# Editing a minibinder against a histone H1-like protein

The target is the histone H1-like repetitive region-containing protein from a Phycisphaerales bacterium.

Target sequence: MAKKTTTKKPTAKKTTAKKVAAKKTVAKKATAKKSATKKTTTKKKASRKAVAKPKPVKTGKGATPAEIGADVVEMIKAQAGDDAIWKKHFHRNVVSTEGAGVAMSWTGMRALREKSQAWMDDHIVHSLEVDGPYVGATGFGIRYTIDTTTKSTGQRMTMTEVGVYNVKNGKVVAEEFMYRF

Starting binder: NPDAEAAMYARAVRNFLEQGQIEMLAEFLRMKLFRRKMVDAVARMGDPAERDELIRRAAEHPELRDFAEEVRRKA

Here is the predicted structure of the unmutated complex.
């Protein structure tokens, strides 16, 4: 995971975050990093994750969106790292999409690793909070709140984004990262 | 598929410019992998008129002038 942390707290916290910098910085954030500093996180918890009407698992491979989403969230909180999460839950030909109206997509774990590394080379992640999973019929969503410094510009910002994950036959086959524009 | 990937990056550059998403394009261009891919894709576009227009439009923005110059040198 990305765990580039600096302990130095900047004196001037930049409130006008460059909106663009915030939009895409966590394209494969499900796995971005290890946080060295963390605030008390949300006190929010799903009231009950096993909702009233669990569907039978019909895939033969077993894992449901709810089960996969819950484990992905736990693995992120445990700082298991992107590679462990991808190997455990992602299809080898997963498609990752982002771009806020300018769609770009990448297929396969090699492409996801390259994209993640390119992002981590230019960012220091100070903290990551996750909220979720939010479970649907075919997948799950996770809301991320991420405090980063962009190395190339020195800009520090906190951003929120949502990862939406499509599950098929017990594996994540597609992800898309969405953010406020 | 290298041709499909190149087409995607060239399309992305065009669309970022058309939608006025200059800072988002600049963010990608600050990341070394994406800069290499985007420079190569635009420089090798099959339509020289479209390539030259994308270069000209990028050069209108200070954040993208180094990119435009690099594409021009490689075209």
């Amino acid at each position: 995971m990305a765990k580039k942390t600096t302990t130095k707290k900047p004196t001037a916290k930049k409130t006008t975050a460059k909106k663009v910098a915030a939009k895409k910085t966590v394209a494969k954030k499900a796995t971005a990093k290890k946080s060295a500093t963390k605030k008390t996180t949300t006190k929010k918890k799903a009231s009950r994750k096993a909702v009233a009407k669990p569907k039978p698992v019909k895939t033969g491979k077993g894992a449901t969106p709810a089960e996969i989403g819950a484990d992905v969230v736990e693995m992120i909180k445990a700082q298991a790292g992107d590679d462990a999460i991808w190997k455990k839950h992602f299809h080898r030909n997963v498609v990752s999409t982002e771009g806020a109206g300018v769609a770009m997509s990448w297929t396969g774990m090699r492409a996801l690793r390259e994209k993640s590394q390119a992002w981590m080379d230019d960012h220091i992640v100070h903290s990551l909070e996750v909220d979720g999973p939010y479970v649907g019929a075919t997948g799950f969503g996770i809301r991320y709140t991420i405090d980063t410094t962009t190395k190339s510009t020195g800009q520090r910002m906190t951003m929120t984004e949502v990862g939406v994950y499509n599950v098929k036959n017990g594996k994540v086959v597609a992800e898309e990262f969405m953010y406020r524009f | 598929n290298p041709d499909a990937e190149a087409a995607m990056y060239a399309r992305a550059v065009r669309n970022f410019l058309e939608q006025g998403q200059i800072e988002m394009l600049a963010e990608f261009l600050r990341m070394k992998l994406f800069r290499r891919k985007m420079v190569d894709a635009v420089a090798r576009m099959g339509d020289p008129a479209e390539r030259d227009e994308l270069i000209r439009r990028a050069a209108e923005h200070p954040e993208l002038r180094d990119f435009a110059e690099e594409v021009r040198r490689k075209a």

All structures and outcomes here are computed, and none is measured in a lab.

## Glycine in place of Asn15, arginine in place of Glu27, glycine in place of Phe34

What is your call on these binder edits: keep, cut or indifferent? Cut; predicted binding worsens sharply. Before the edits, Asn15 rests on target Val102, Glu27 on target Val20, and Phe34 on target Trp106, Lys115 and Ala118. The variant has no reliable placement, perhaps partly because glycine removes that aromatic packing. The starting binder remains the template, the best design so far, on which each step builds.

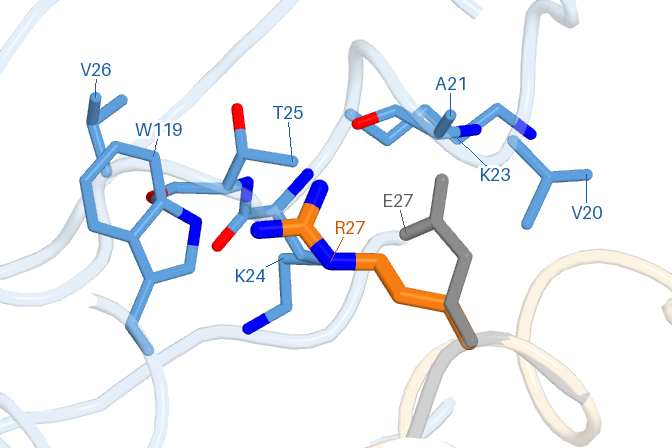
Arginine in place of Glu27, overlaid on the template's pose near target Val20 and Trp119, with the old side chain gray, the new orange and target residues blue. These views use one predicted model apiece and draw its polar contacts as dashes; the discussion ignores those that don't recur across predictions.

## Asparagine in place of Met8, aspartate in place of Asn15, leucine in place of Met31

How does this step affect recognition of the target? Predicted recognition suffers badly. The template's Met8, in helix 1, meets target Met104, and its loop residue Met31 meets target Trp119. Polar asparagine may suit the first contact poorly, but the variant's position is too uncertain to tell.

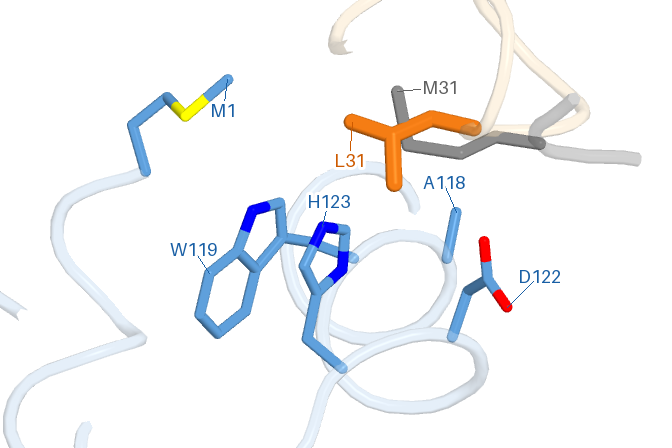
Leucine in place of Met31, near target Trp119 and Asp122.

## Phenylalanine in place of Tyr9, asparagine in place of Gln19, tyrosine in place of Glu27

Are these edits positive, negative or null for affinity? Negative, the prediction says. Phe9 lies against target Met104 and Trp106 but, lacking a hydroxyl, loses the hydrogen bond to the latter. The shorter Asn19 loses the bond to target Gly101's backbone. The binder shifts, and a new hydrogen bond from Tyr27 to target Trp119 apparently fails to compensate.

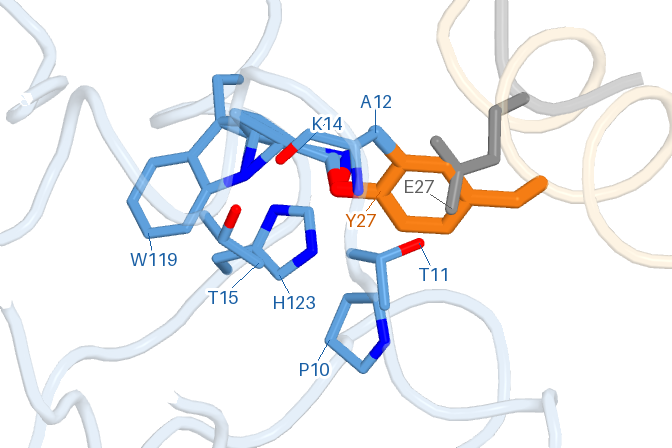
Tyrosine in place of Glu27, near target Trp119 and His123.

## Glycine in place of Asn15, proline in place of Glu23, serine in place of Glu27

Is binding increased, decreased or unchanged? Increased, as modelled, so this variant becomes the template. The binder shifts, and Gly15 only grazes target Val102, where asparagine packed. In helix 2, Ser27 gives up the contact with target Val20, while position 23 has no steady partner before or after. These contacts do not explain the gain.

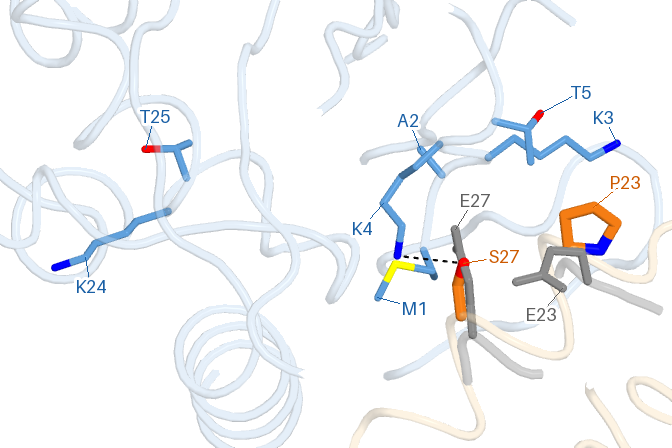
Serine in place of Glu27 and proline in place of Glu23, with target Lys3, Lys4 and Lys24.

## Phenylalanine in place of Tyr9 and Ser27, leucine in place of Phe28

Could this step cost the binder some grip? Yes, the predicted grip loosens greatly. The edits remove the hydroxyl that bonds to target Trp106 and the ring that sits on target Met104, while adding bulk at binder position 27. Any of these could matter, and no dependable pose emerges to separate them.

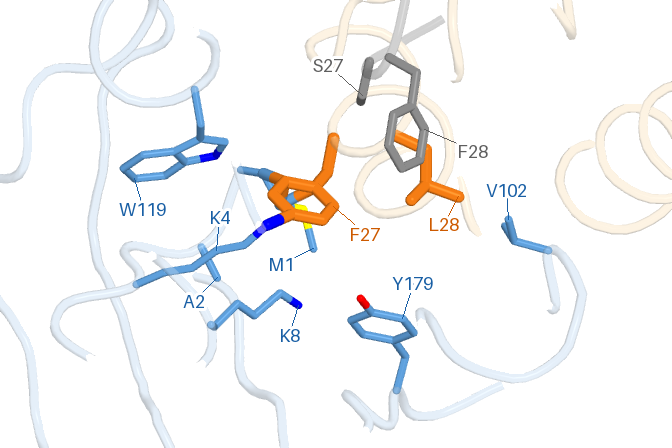
Phenylalanine in place of Ser27 and leucine in place of Phe28, with target Val102, Trp119 and Tyr179.

## Threonine in place of Gln19, tyrosine in place of Gln21, asparagine in place of Leu33

What happens to binding in this variant? It is expected to fall steeply. The template's Gln19 and Gln21 hydrogen-bond to the target backbone at Gly101 and Ala100, and its Leu33 leans on target Glu114 and Ala118. The new contacts are unresolved, but the replacements plausibly lack glutamine's bonding geometry and leucine's nonpolar surface.

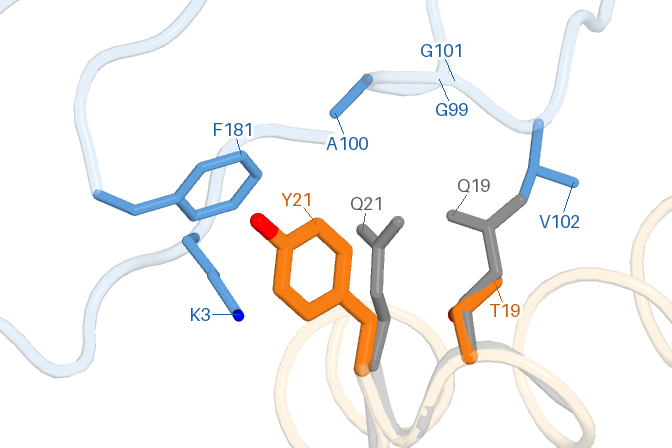
Tyrosine in place of Gln21 and threonine in place of Gln19, overlaid on the template's pose near target Ala100 and Gly101.

## Lysine in place of Tyr9, tryptophan in place of Phe16, histidine in place of Phe34

Keep, cut or indifferent? Cut; computed binding is far worse, with no convincing fit. In the template, Phe16 covers target Val102 and Met104, while Tyr9 and Phe34 both engage target Trp106. A charge, a larger ring and a more polar ring may each disturb this largely hydrophobic patch.

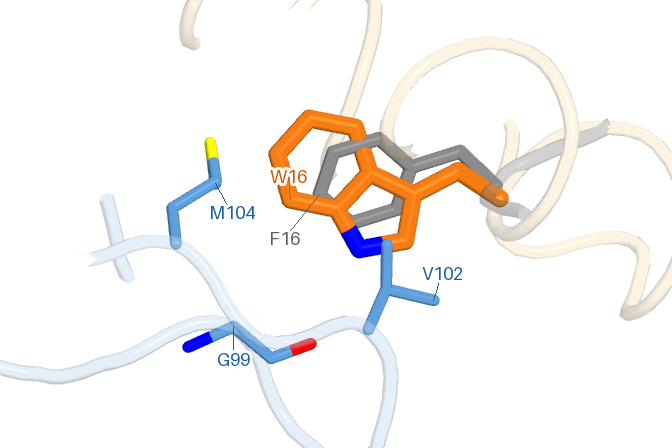
Tryptophan in place of Phe16, overlaid on the template's pose near target Val102 and Met104.

## Serine in place of Met8, lysine in place of Arg30, leucine in place of Phe34

How well does this variant recognise the target? Predicted recognition is much poorer. The template's Met8 touches target Met104 and Ser105, and its Arg30 touches target Thr153. Lysine keeps the charge, so smaller side chains at binder positions 8 and 34 seem likelier causes, though no trustworthy pose confirms this.

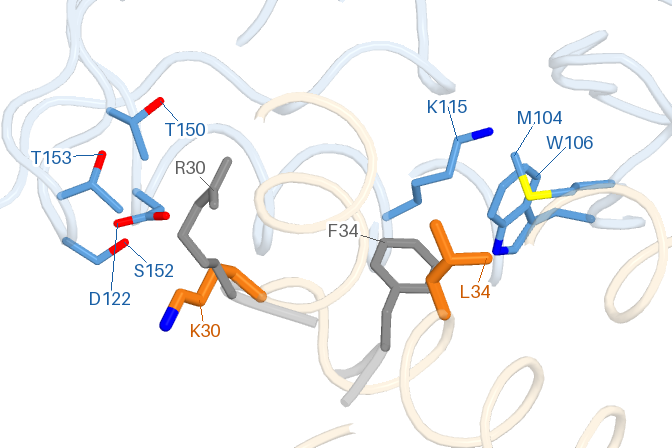
Leucine in place of Phe34 and lysine in place of Arg30, with target Trp106, Lys115 and Thr153.

## Tryptophan in place of Phe28, glycine in place of Arg30, serine in place of Asp40

Would you rate this step positive, negative or null for affinity? Positive, by prediction, and all three edits enter the template. Where Phe28 met only target Met104, the broader Trp28 spans target Glu98, Met104 and Trp106. Gly30 gives up target Thr153, and position 40, in helix 3, still lacks a steady contact. As the binder shifts, Tyr9 gains packing against target Met104, and Met31 against target Asp122. Fuller coverage of the target's strands may explain the improvement, though no edit is tested alone.

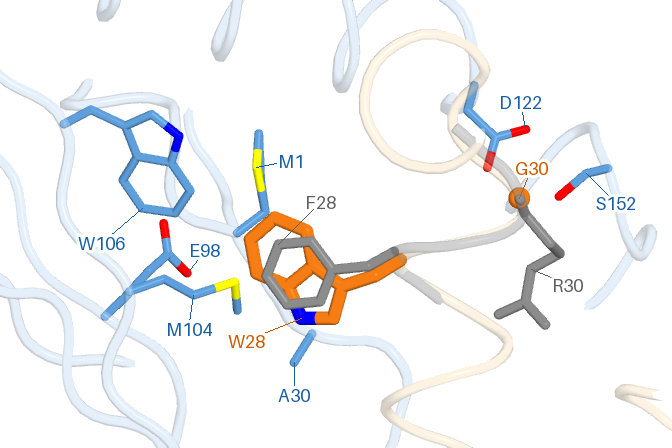
Tryptophan in place of Phe28 and glycine in place of Arg30, with target Glu98, Met104, Trp106 and Ser152.

## Tryptophan in place of Pro23 and Phe34, tyrosine in place of Gly30

Does binding increase, decrease or stay unchanged? It decreases greatly in the prediction. The template's Pro23 only brushes target Lys34, and its Gly30 target Asp122 and Ser152. Binder Phe34 already fits against target Trp106, Lys115 and Ala118, so a larger ring may crowd that site. The variant cannot be placed with confidence.

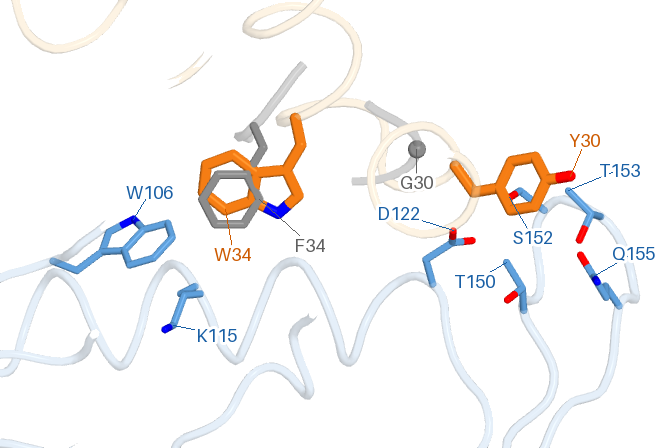
Tryptophan in place of Phe34 and tyrosine in place of Gly30, with target Trp106, Lys115 and Ser152.

## Tyrosine in place of Ser27, phenylalanine in place of Trp28, arginine in place of Gly30

Might these edits weaken the binder's hold? Yes, the modelled hold loosens. Ser27 now bonds to target Thr31's backbone in the template, and Tyr27 trades that for a hydrogen bond to target Trp119. Phe28 retains only target Met104, while Arg30 makes glancing contacts. The binder shifts, parting Met31 from target Asp122 and Phe34 from target Ala118. Reduced packing is a plausible cause.

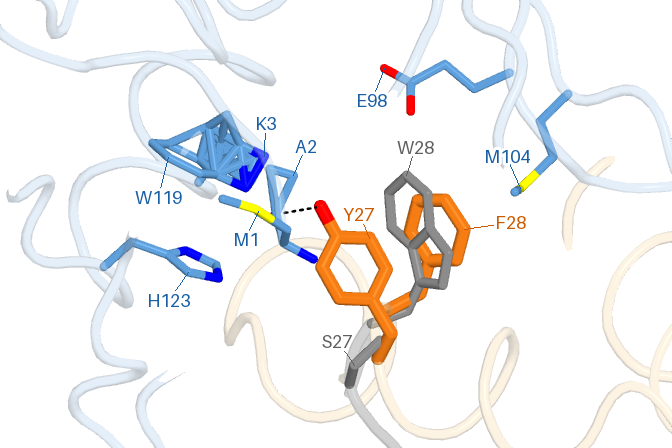
Tyrosine in place of Ser27 and phenylalanine in place of Trp28, with target Glu98, Met104 and Trp119.

## Alanine in place of Gly15, arginine in place of Phe16, aspartate in place of Ser27

Where does binding go with these edits? It is predicted to go far down, leaving no settled pose. Gly15 only skims target Val102, and Ser27 bonds to target Thr31. Phe16 lies on nonpolar target Val102 and Met104, where charged arginine probably fits poorly, although the other edits may contribute.

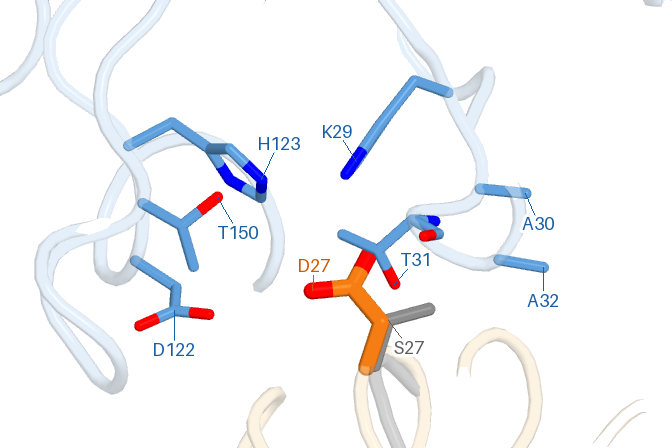
Aspartate in place of Ser27, overlaid on the template's pose near target Thr31 and Asp122.

## Leucine in place of Tyr9, methionine in place of Gly30, valine in place of Phe34

Would you keep this set, cut it or be indifferent? Cut it; expected binding worsens severely. The Tyr9 and Phe34 rings that meet target Trp106 disappear, along with a hydrogen bond, while Met30 adds bulk near target Ser152. Aliphatic side chains may be poor substitutes for those rings, but the new contacts remain uncertain.

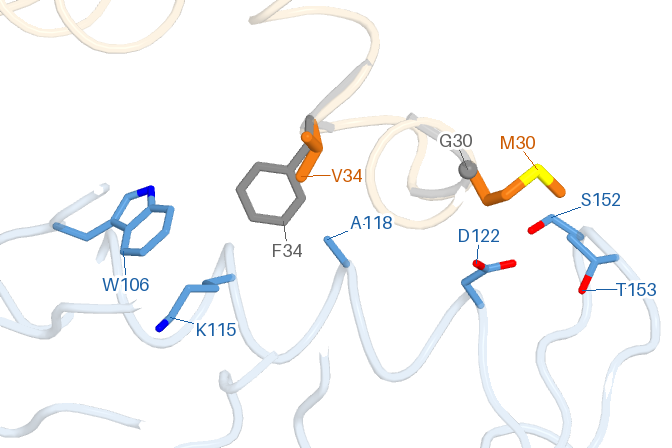
Valine in place of Phe34 and methionine in place of Gly30, overlaid on the template's pose near target Trp106 and Ser152.

## Glutamate in place of Pro23, tyrosine in place of Ser27, arginine in place of Gly30

What does this step do to recognition? Predicted recognition looks essentially the same, so the template stays. Glu23 finds no steady partner, Tyr27 bonds to target Trp119 instead of Thr31, and Arg30 rests on target Thr153. The pose shifts, and Tyr9 leaves target Met104. The earlier variant with Tyr27 and Arg30 lacked Trp28 and fared worse, which suggests the tryptophan matters, though the two also differ at position 23.

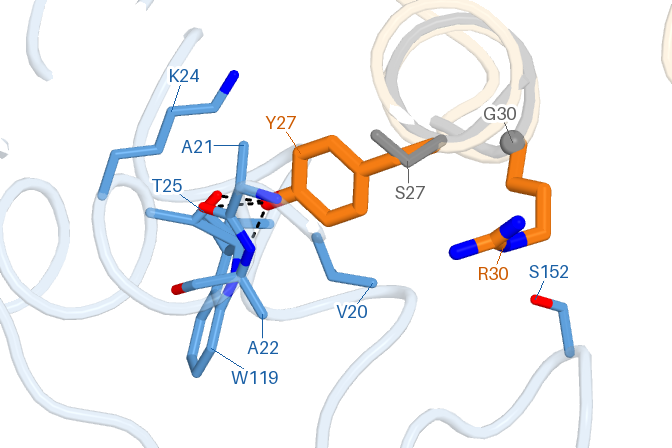
Tyrosine in place of Ser27 and arginine in place of Gly30, with target Trp119 and Ser152.

## Leucine in place of Tyr9 and Phe34, valine in place of Ala12

Positive, negative or null for affinity? Strongly negative, as computed, with no reliable arrangement of the complex. Leucine offers target Trp106 neither a ring nor a side-chain hydrogen bond. Binder Ala12 sits against target Met104, where branched valine may be too bulky.

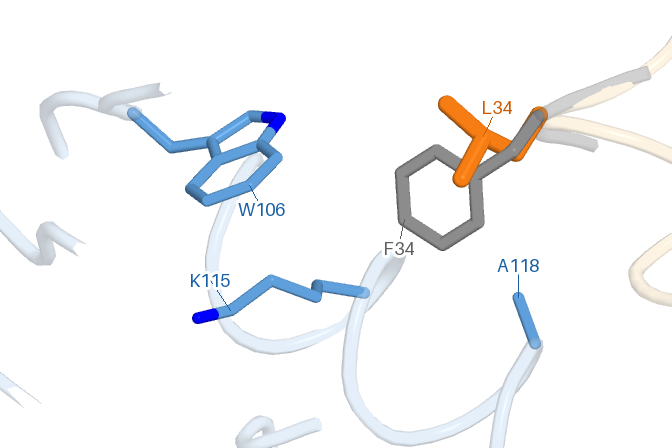
Leucine in place of Phe34, overlaid on the template's pose near target Trp106, Lys115 and Ala118.

## The best design and what the target wants

The best design carries glycine in place of Asn15 and Arg30, proline in place of Glu23, serine in place of Glu27 and Asp40, and tryptophan in place of Phe28. It is predicted to bind far better than the start, through a confidently modelled interface.

Final binder: NPDAEAAMYARAVRGFLEQGQIPMLASWLGMKLFRRKMVSAVARMGDPAERDELIRRAAEHPELRDFAEEVRRKA

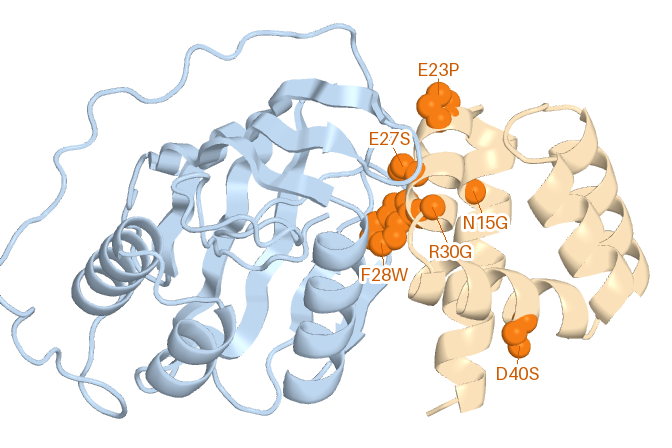
The final complex, with the target pale blue, the binder pale orange and side chains that differ from the start as orange spheres.

The predictions favor nonpolar cover over target Val102, Met104 and Trp106, supplied by binder Met8, a small Ala12, and aromatic Tyr9, Phe16, Trp28 and Phe34. They also favor hydrogen bonds from Tyr9 to target Trp106, and from Gln19 and Gln21 to the target's loop backbone. Binder Met31, Leu33 and Phe34 add hydrophobic packing along the target helix from Glu114 to Asp122.

Binder positions 23, 27 and 30 allow some variety. Avoid replacing Tyr9, Phe16 or Phe34, shortening Gln19, or making position 8 small and polar: every variant that does so is predicted to bind worse, although each carries other edits too.